# Fitting an antibody to a response regulator

How does an antibody cover a greasy patch while satisfying the charges beside it? That was the problem posed by this site on a two-component response regulator from Rhodobacterales. Its nonpolar side chains lay near a glutamate, an arginine and a glycine-rich loop, and polar groups are costly to bury without partners.

Target sequence: MARILIADDDPSYHQAFYAAVEVLGHEAVGVASSDKVVPALKEQRFDILFLDVLMPGGGAISTIHAVRAVDADLPIVIITGNAAVFDSPIVSEGLRMAQARVPKTAGLDDLRRVIDDLLA

Starting antibody Fv: VH: QVQLVQSGAEVKKPGASVKVSCKASGYGSTIYPINWVRQAPGQGLEWMGWIAINDGETNYAQKVQGRVTMTADTSTSTAYMDLRSLRSDDTAVYYCARLSYLENGGLVFVWGQGTTVTVSS VL: DIVMTQTPLSLSVTPGQPASISCKSSQSLVLSDFMTELYWYLQKPGQPPQLLIYKVSNRASGVPDRFSGSGSGTDFTLKISRVEAEDVGIYYCMQAYQYPITFGQGTKVEIK

In silico complex, binder last:
């Protein structure tokens, strides 16, 4: 069982994500903006961070930088509903420190593989 | 905190080659790609491609592909741009640029000081 | 490739008067509600480009509030509410929506 932090501004996606990781035998906590990620990491221990590229509060790339200042090893998975963002110069260059990229449309099998690979 | 320091000015003849260096320091100096952008006299800016110092991965602009080779030295955190078969229209200032954080959480390119390359017979 | 078209290409302004520069892209630069990949740079003589505005409307650190950016989709505007002598140089818009990164032709701003 892993404890997963999900940062995404969509409450419906939070509920879908919680249900999916519960089926996989894990638990998740959500934050709705990127500026709440580091405070959450300081309050509780997490095994994986799932981070939406496109949300308010400074953005995913600056959040990765801030997370690495407090936890050098925490696995970071980038999620998005718009895979075209990965082709953007500044996004693609800024995300080079993340460990995986997953579309929001990923099924349970894809999520399980990513989570299992990061926990191994 | 990010700094990019480039090699000095070069004067070359047509048909020669030139190699410009860009030494990176600061956070993420080998992970974030070094982009190369040139500016001919009185002209605008033209992106040429990038290289990641840590693994040597490159992405070349199609317009210069075939004449440019980008290489890196991880031990010195230095990127190189080698332009071959020089023509007079390659006369330009060559800049390197890399992502850096802004205080307000934005990400923007930081630029080196530029390297003037003059190609003349 | 995304073509960036600036107008005017040259602008002569009486000190203290406003200036406005237009930049049009050949396709939308919108990645999301929070990410439109349009940037403005000022290049002073003999210097590398300096960032003024990122993601359409955000002023870079140290940029005076007389600079403002606006626009959406394909049409963008940089405004200087009161032009000062230190604002002289060439202004470029830049897209970072896709490779290759491309720039407008530049707008030279002078004081008359």

Every structure and outcome here was computed, with each verdict on binding drawn from a predicted interface and none from measurement. Numbering runs sequentially along each chain, without an antibody numbering scheme. HC and LC mark the antibody's heavy and light chains, and residues with neither label belong to the target.

In the starting model, the heavy-chain binding loops (CDRs) met the helices bearing His65, Glu93, Arg96 and Met97. The light chain covered Leu54 to Pro56 and Ser88 to Ile90. A script chose the mutations, applying each set to the running best.

Candidate 1 combined HC Tyr27→Lys/HC Glu57→Arg/LC Tyr99→Ile. HC Tyr27 had hydrogen-bonded to His65 and touched Met97, HC Glu57 had formed a salt bridge with Arg96, and LC Tyr99 had rested on Pro89 while hydrogen-bonding to Glu93. Predicted binding was reduced, and the starting design stayed. No reliable pose emerged, but an arginine facing Arg96 could have turned attraction into repulsion.

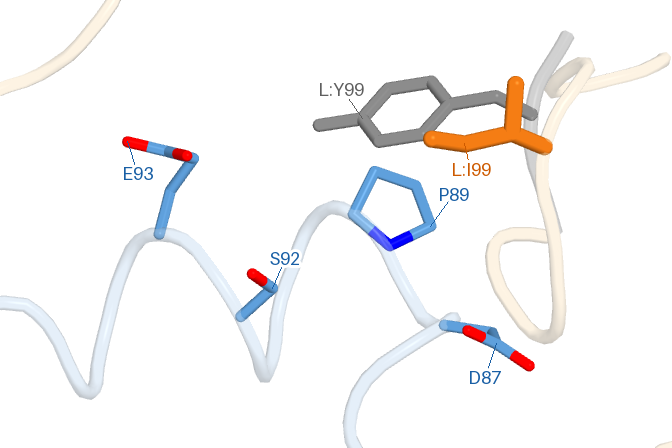
LC Tyr99→Ile near Pro89 and Glu93, with the old side chain gray, the new one orange and target residues blue. The close-ups each come from a single predicted structure, whose polar contacts are dashed; the text goes by what most predictions agree on, which may be fewer bonds.

Candidate 2 carried HC Tyr32→Ile/HC Gly105→Asp/LC Phe34→Tyr. HC Tyr32, in CDR-H1, had lain against Glu93 and Gly94, the HC Gly105 backbone had hydrogen-bonded to Ser62, and LC Phe34 had covered Leu54, Met55 and Pro56. It came out ahead in the prediction and became the running best. HC Ile32 now met Met97, LC Tyr34 kept Met55 and Pro56, and HC Asp105 had no consistent partner. Elsewhere, HC Asn54 gained a hydrogen bond to Arg96. Pairing isoleucine with nonpolar methionine may have helped, though no mutation was isolated.

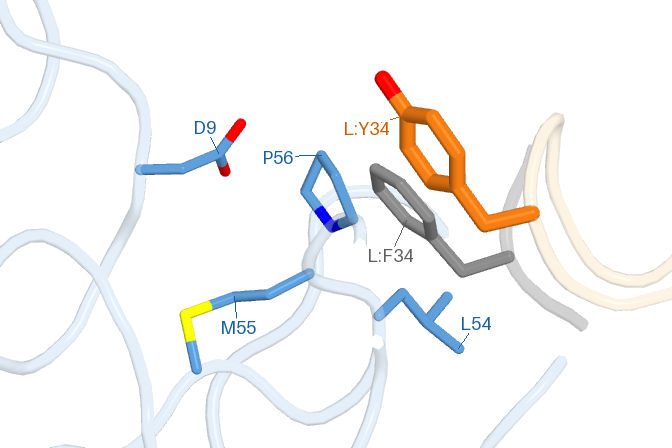
LC Phe34→Tyr beside Leu54, Met55 and Pro56.

Candidate 3 introduced HC Asn35→Lys/HC Glu103→Leu/LC Tyr99→Arg. The old heavy-chain residues had only grazed Glu93 and Ser62, respectively, while LC Tyr99 had spanned Pro89 and Glu93. The set was predicted to be very harmful and was dropped. Its pose was uncertain, but adding positive charges near Glu93 apparently could not make up for what was removed.

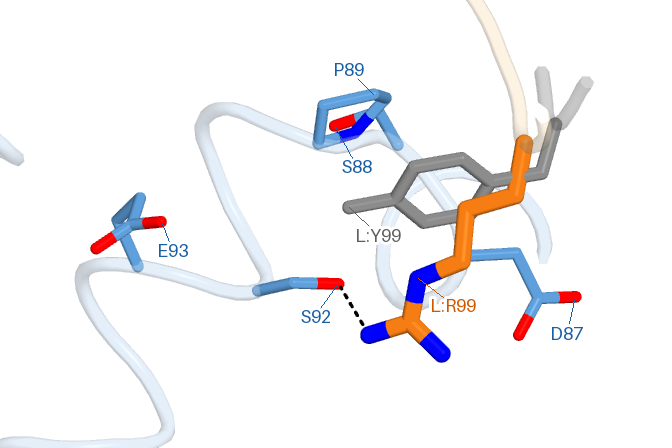
LC Tyr99→Arg near Ser88, Pro89 and Glu93.

Candidate 4 paired HC Ile31→Asp/HC Asp105→Phe. The isoleucine had touched Arg96 and Met97, with its backbone hydrogen-bonded to Arg96; the old aspartate, in CDR-H3, had no regular contact. By the model, this candidate was less likely to bind. HC Asp31 kept the backbone bond but lost the packing, and HC Phe105 merely brushed Gly58, Gly59 and Ser62. That stretch probably offered a large ring little nonpolar surface.

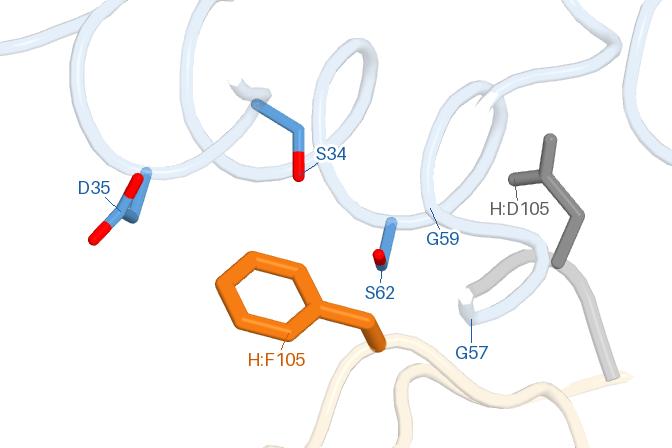
HC Asp105→Phe near Gly57, Gly59 and Ser62, with the old binder laid onto the new pose.

Candidate 5 made the mutations HC Asp105→Leu/LC Met35→Trp. HC Asp105 had still lacked a partner, while LC Met35, in CDR-L1, had leaned on Leu54. The pair came out behind in the prediction. LC Trp35 reached both Leu54 and Val91, LC Glu37 gained a hydrogen bond to Ser88, and HC Leu105 found no lasting contact. These gains did not explain the decline, although an unpartnered greasy side chain at HC position 105 may have been a cost.

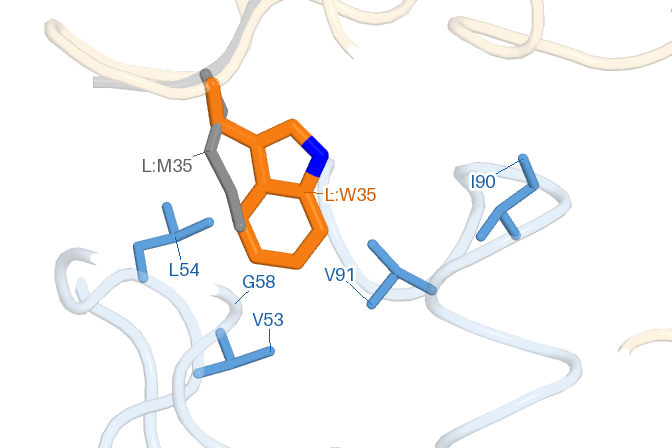
LC Met35→Trp among Val53, Leu54, Ile90 and Val91.

Candidate 6 exchanged rings for branched side chains with LC Tyr34→Ile/LC Tyr99→Leu. The first tyrosine had covered Met55 and Pro56, and the second had engaged Pro89 and Glu93. Predicted binding was sharply reduced, and the model could not place the antibody with confidence. Aromatic faces often stack well on proline, so the exchange may have weakened both light-chain footholds.

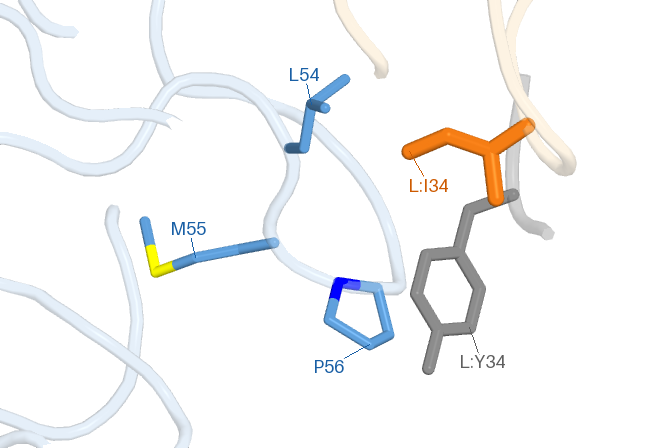
LC Tyr34→Ile beside Leu54, Met55 and Pro56.

Candidate 7 tested HC Ile31→Tyr/HC Glu103→Asp. The isoleucine had contacted Arg96 and Met97, and the glutamate had skimmed Ser62. The pair was predicted to be harmless but brought no clear gain, so it was not kept. HC Tyr31 touched Met97 and retained the backbone bond to Arg96, while HC Asp103 stayed peripheral. A bond made through the backbone can survive a new side chain, which may explain the tolerance.

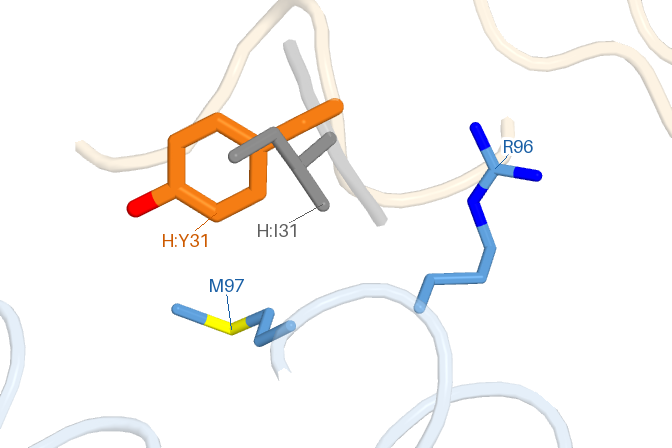
HC Ile31→Tyr next to Arg96 and Met97.

Candidate 8 brought together HC Ala52→Pro/HC Tyr101→Gly/LC Tyr99→Trp. HC Ala52 had just reached Arg96, HC Tyr101 had pressed against Ile61 and His65, and LC Tyr99 had held Pro89 and Glu93. The combination was predicted to be harmful. The pose shifted, neither new heavy-chain residue kept a stable contact, and HC Ile31 lost Arg96 and Met97. LC Trp99 covered Pro89 without bonding to Glu93. Removing the CDR-H3 ring may have unseated the heavy chain, despite new contacts such as HC Leu102 against Ile61.

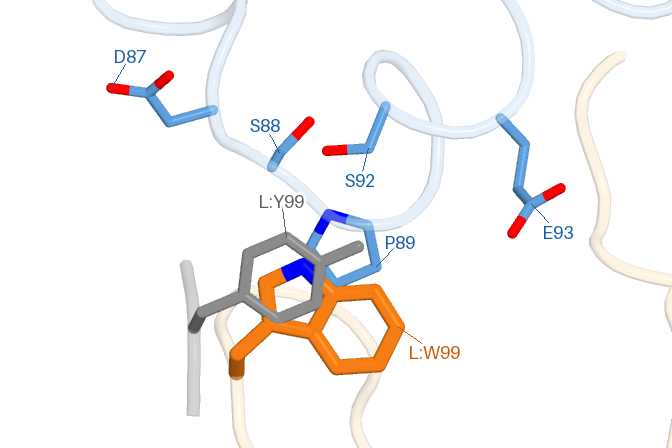
LC Tyr99→Trp near Pro89, Ser92 and Glu93.

Candidate 9 contained HC Asn35→Arg/LC Tyr99→Leu. The asparagine had made slight contact with Glu93, to which the tyrosine had hydrogen-bonded while lying on Pro89. It fell behind the running best in the prediction. HC Arg35 formed a salt bridge with Glu93 and LC Leu99 kept Pro89, but the tyrosine's bond was gone and HC Ile31 lost Met97. The new charge pair seemingly did not repay those losses.

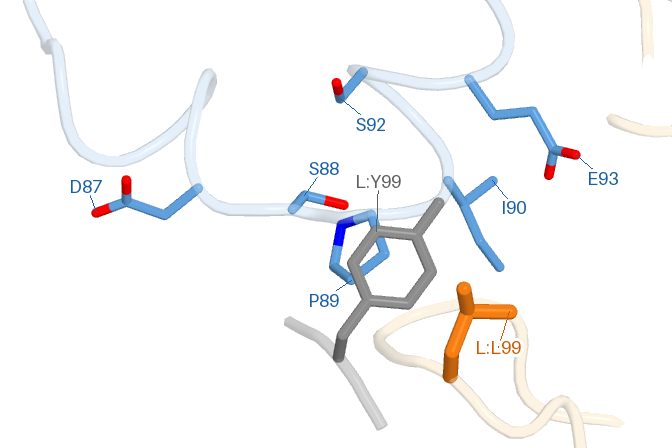
LC Tyr99→Leu near Pro89, Ile90 and Glu93.

Candidate 10 applied HC Tyr27→Arg/HC Asp55→Trp/HC Tyr101→Ile. HC Tyr27 had grazed His65, HC Asp55 in CDR-H2 had formed a salt bridge with Arg96, and HC Tyr101 had met Ile61 and His65. The model rated it less likely to bind. HC Ile101 extended its contacts to Ser62, Ile90 and Glu93, but HC Arg27 and HC Trp55 found no steady partners, and HC Ile31 let go of Arg96. The weaker hold on that arginine plausibly outweighed the broader packing.

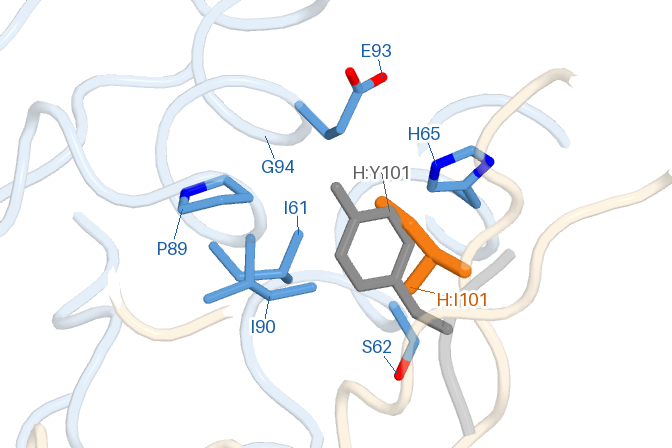
HC Tyr101→Ile among Ile61, His65, Ile90 and Glu93.

Candidate 11 carried HC Ala52→Glu/LC Tyr34→Leu/LC Gln98→Tyr. The alanine and glutamine had lightly touched Arg96 and Pro89, respectively, and the tyrosine had lain over Met55 and Pro56. It came out far behind in the prediction, with no trustworthy pose to inspect. As in candidate 6, losing the LC Tyr34 ring was a possible cause, though the other, bulkier replacements could have crowded the interface.

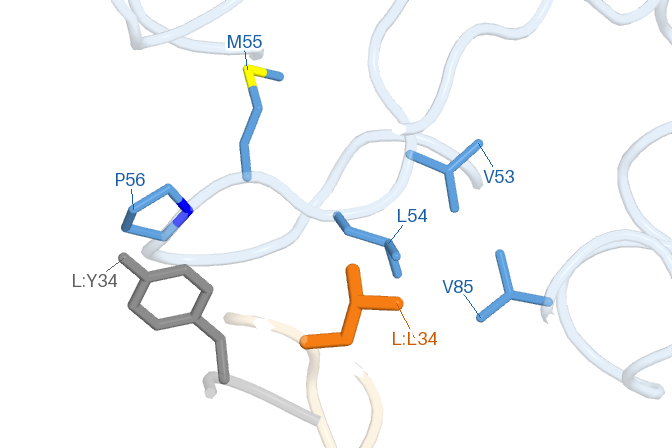
LC Tyr34→Leu near Met55 and Pro56, with the variant laid onto the earlier design's pose.

Candidate 12 combined HC Pro33→Val/HC Ala52→Val/LC Tyr99→Asn. The proline had sat against Glu93 and Arg96, the alanine at the edge of Arg96, and the tyrosine against Pro89 and Glu93. Predicted binding was greatly reduced. The pose was unresolved, but asparagine may have been too short to stand in for tyrosine, and losing proline may have loosened CDR-H1.

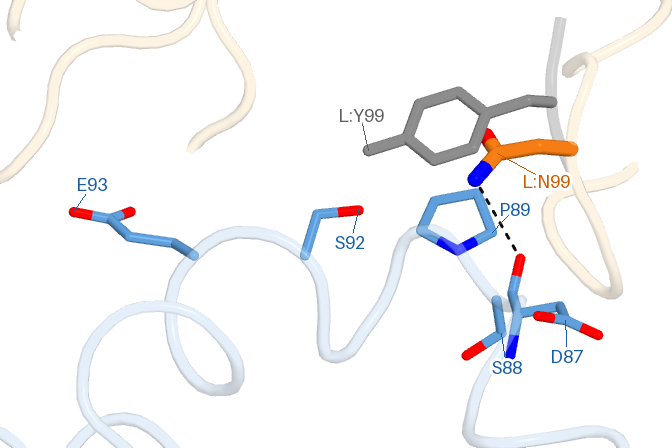
LC Tyr99→Asn near Ser88, Pro89 and Glu93.

Candidate 13 introduced HC Ile31→Asp/HC Leu99→Ala. The isoleucine had engaged Arg96 and Met97, and the leucine, in CDR-H3, had rested against Glu93. Predicted binding was improved, making this the running best. HC Asp31 kept the backbone bond to Arg96, and HC Ala99 had no stable contact. HC Tyr101 gained contact with Glu93 and a hydrogen bond to the Pro89 backbone, although other contacts lapsed, including the bond from LC Tyr99 to Glu93. The smaller alanine may have let CDR-H3 resettle. HC Asp31 had also appeared in candidate 4, so the accompanying mutation apparently mattered.

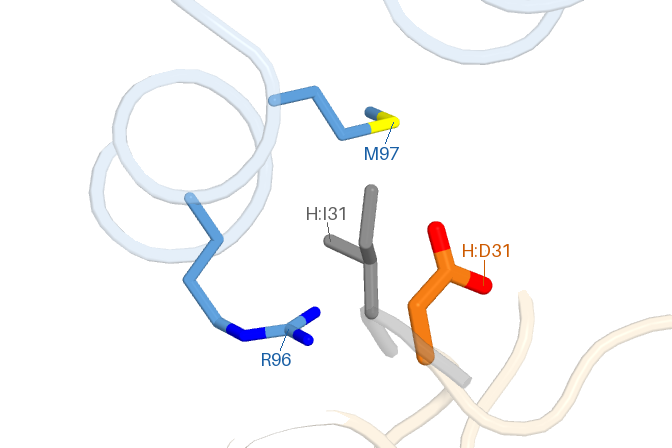
HC Ile31→Asp next to Arg96 and Met97.

Candidate 14 altered CDR-H3 with HC Asn104→Asp/HC Leu107→Gly. The asparagine had skimmed Gly57, Gly58 and Gly59, while the leucine no longer had a consistent partner. The pair was predicted to be helpful and was carried forward. HC Asp104 only brushed Gly57, Gly59 and Ser62, as HC Gly107 did Ile90. Farther away, HC Asp31 settled against Arg96, HC Ile32 regained Met97 and HC Pro33 regained Glu93, while HC Tyr101 lost its recent gains. The benefit may have been indirect, with less CDR-H3 bulk letting CDR-H1 sit closer.

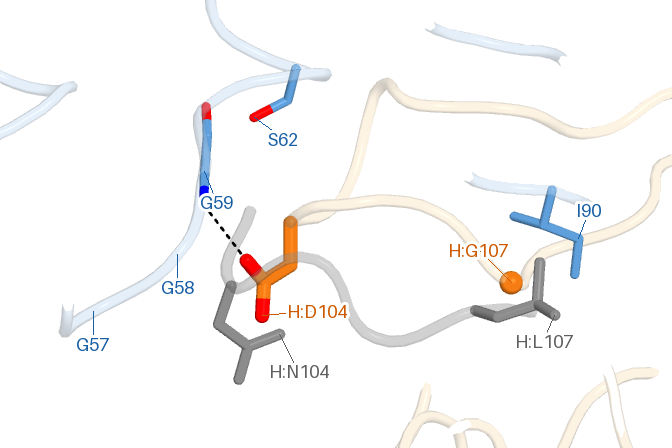
HC Asn104→Asp/HC Leu107→Gly near Gly57 to Gly59, Ser62 and Ile90.

Candidate 15 tested HC Asp31→Gly/HC Glu57→Pro/HC Asp104→Gly. HC Asp31 had lain against Arg96, HC Glu57 had formed a salt bridge with it, and HC Asp104 had bordered the glycine-rich loop. By the model, it was far less likely to bind. HC Gly31 preserved only the backbone bond, HC Pro57 scarcely reached Arg96, and HC Gly104 remained marginal. Stripping negative charge and packing from around Arg96 was a likely cause, though altered loop flexibility could have contributed.

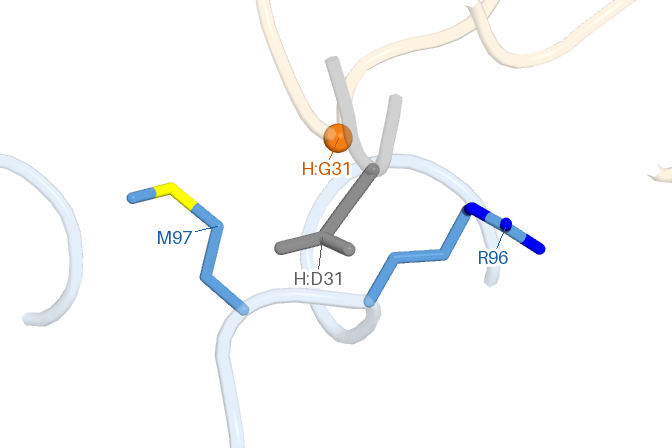
HC Asp31→Gly next to Arg96 and Met97.

The overall best was candidate 14, which accumulated HC Ile31→Asp/HC Tyr32→Ile/HC Leu99→Ala/HC Asn104→Asp/HC Gly105→Asp/HC Leu107→Gly/LC Phe34→Tyr. Its predicted binding was greatly improved over the start, and its interface was modelled with moderate confidence.

Final sequence: VH: QVQLVQSGAEVKKPGASVKVSCKASGYGSTDIPINWVRQAPGQGLEWMGWIAINDGETNYAQKVQGRVTMTADTSTSTAYMDLRSLRSDDTAVYYCARASYLEDDGGVFVWGQGTTVTVSS VL: DIVMTQTPLSLSVTPGQPASISCKSSQSLVLSDYMTELYWYLQKPGQPPQLLIYKVSNRASGVPDRFSGSGSGTDFTLKISRVEAEDVGIYYCMQAYQYPITFGQGTKVEIK

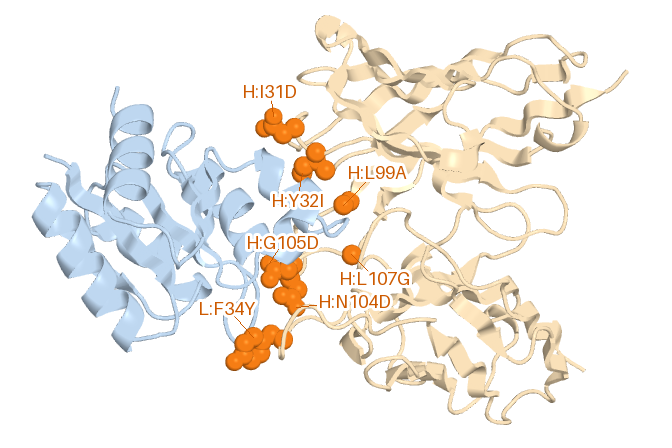
The final complex, with the target pale blue, the binder pale orange and side chains that differ from the start as orange spheres.

Because mutations always came in groups, the preferences of individual positions remained inferences. Around Arg96, the predictions favored acidic side chains, with salt bridges from HC Asp55 and HC Glu57 and a backbone bond from the more tolerant HC position 31. Nearby, nonpolar HC Ile32 met Met97, HC Pro33 lay against Glu93 and Arg96, and HC Asn35 hydrogen-bonded to Glu93.

The predictions also favored tyrosines: LC Tyr34 over Met55 and Pro56, LC Tyr99 spanning Pro89 and Glu93, HC Tyr27 at His65, and HC Tyr101 among Ile61, His65 and Ile90. In CDR-H3 they favored small residues at HC positions 99 and 107 and aspartates by the glycine-rich loop, where HC Asp105 ultimately hydrogen-bonded to the backbone of Gly59, Ala60 and Ile61.

The changes to avoid, by the model, were removing the acids paired with Arg96, putting greasy bulk at HC position 105, trading the LC Tyr34 ring for a branched side chain, and replacing LC Tyr99. Every candidate that included one of these came out behind in the prediction.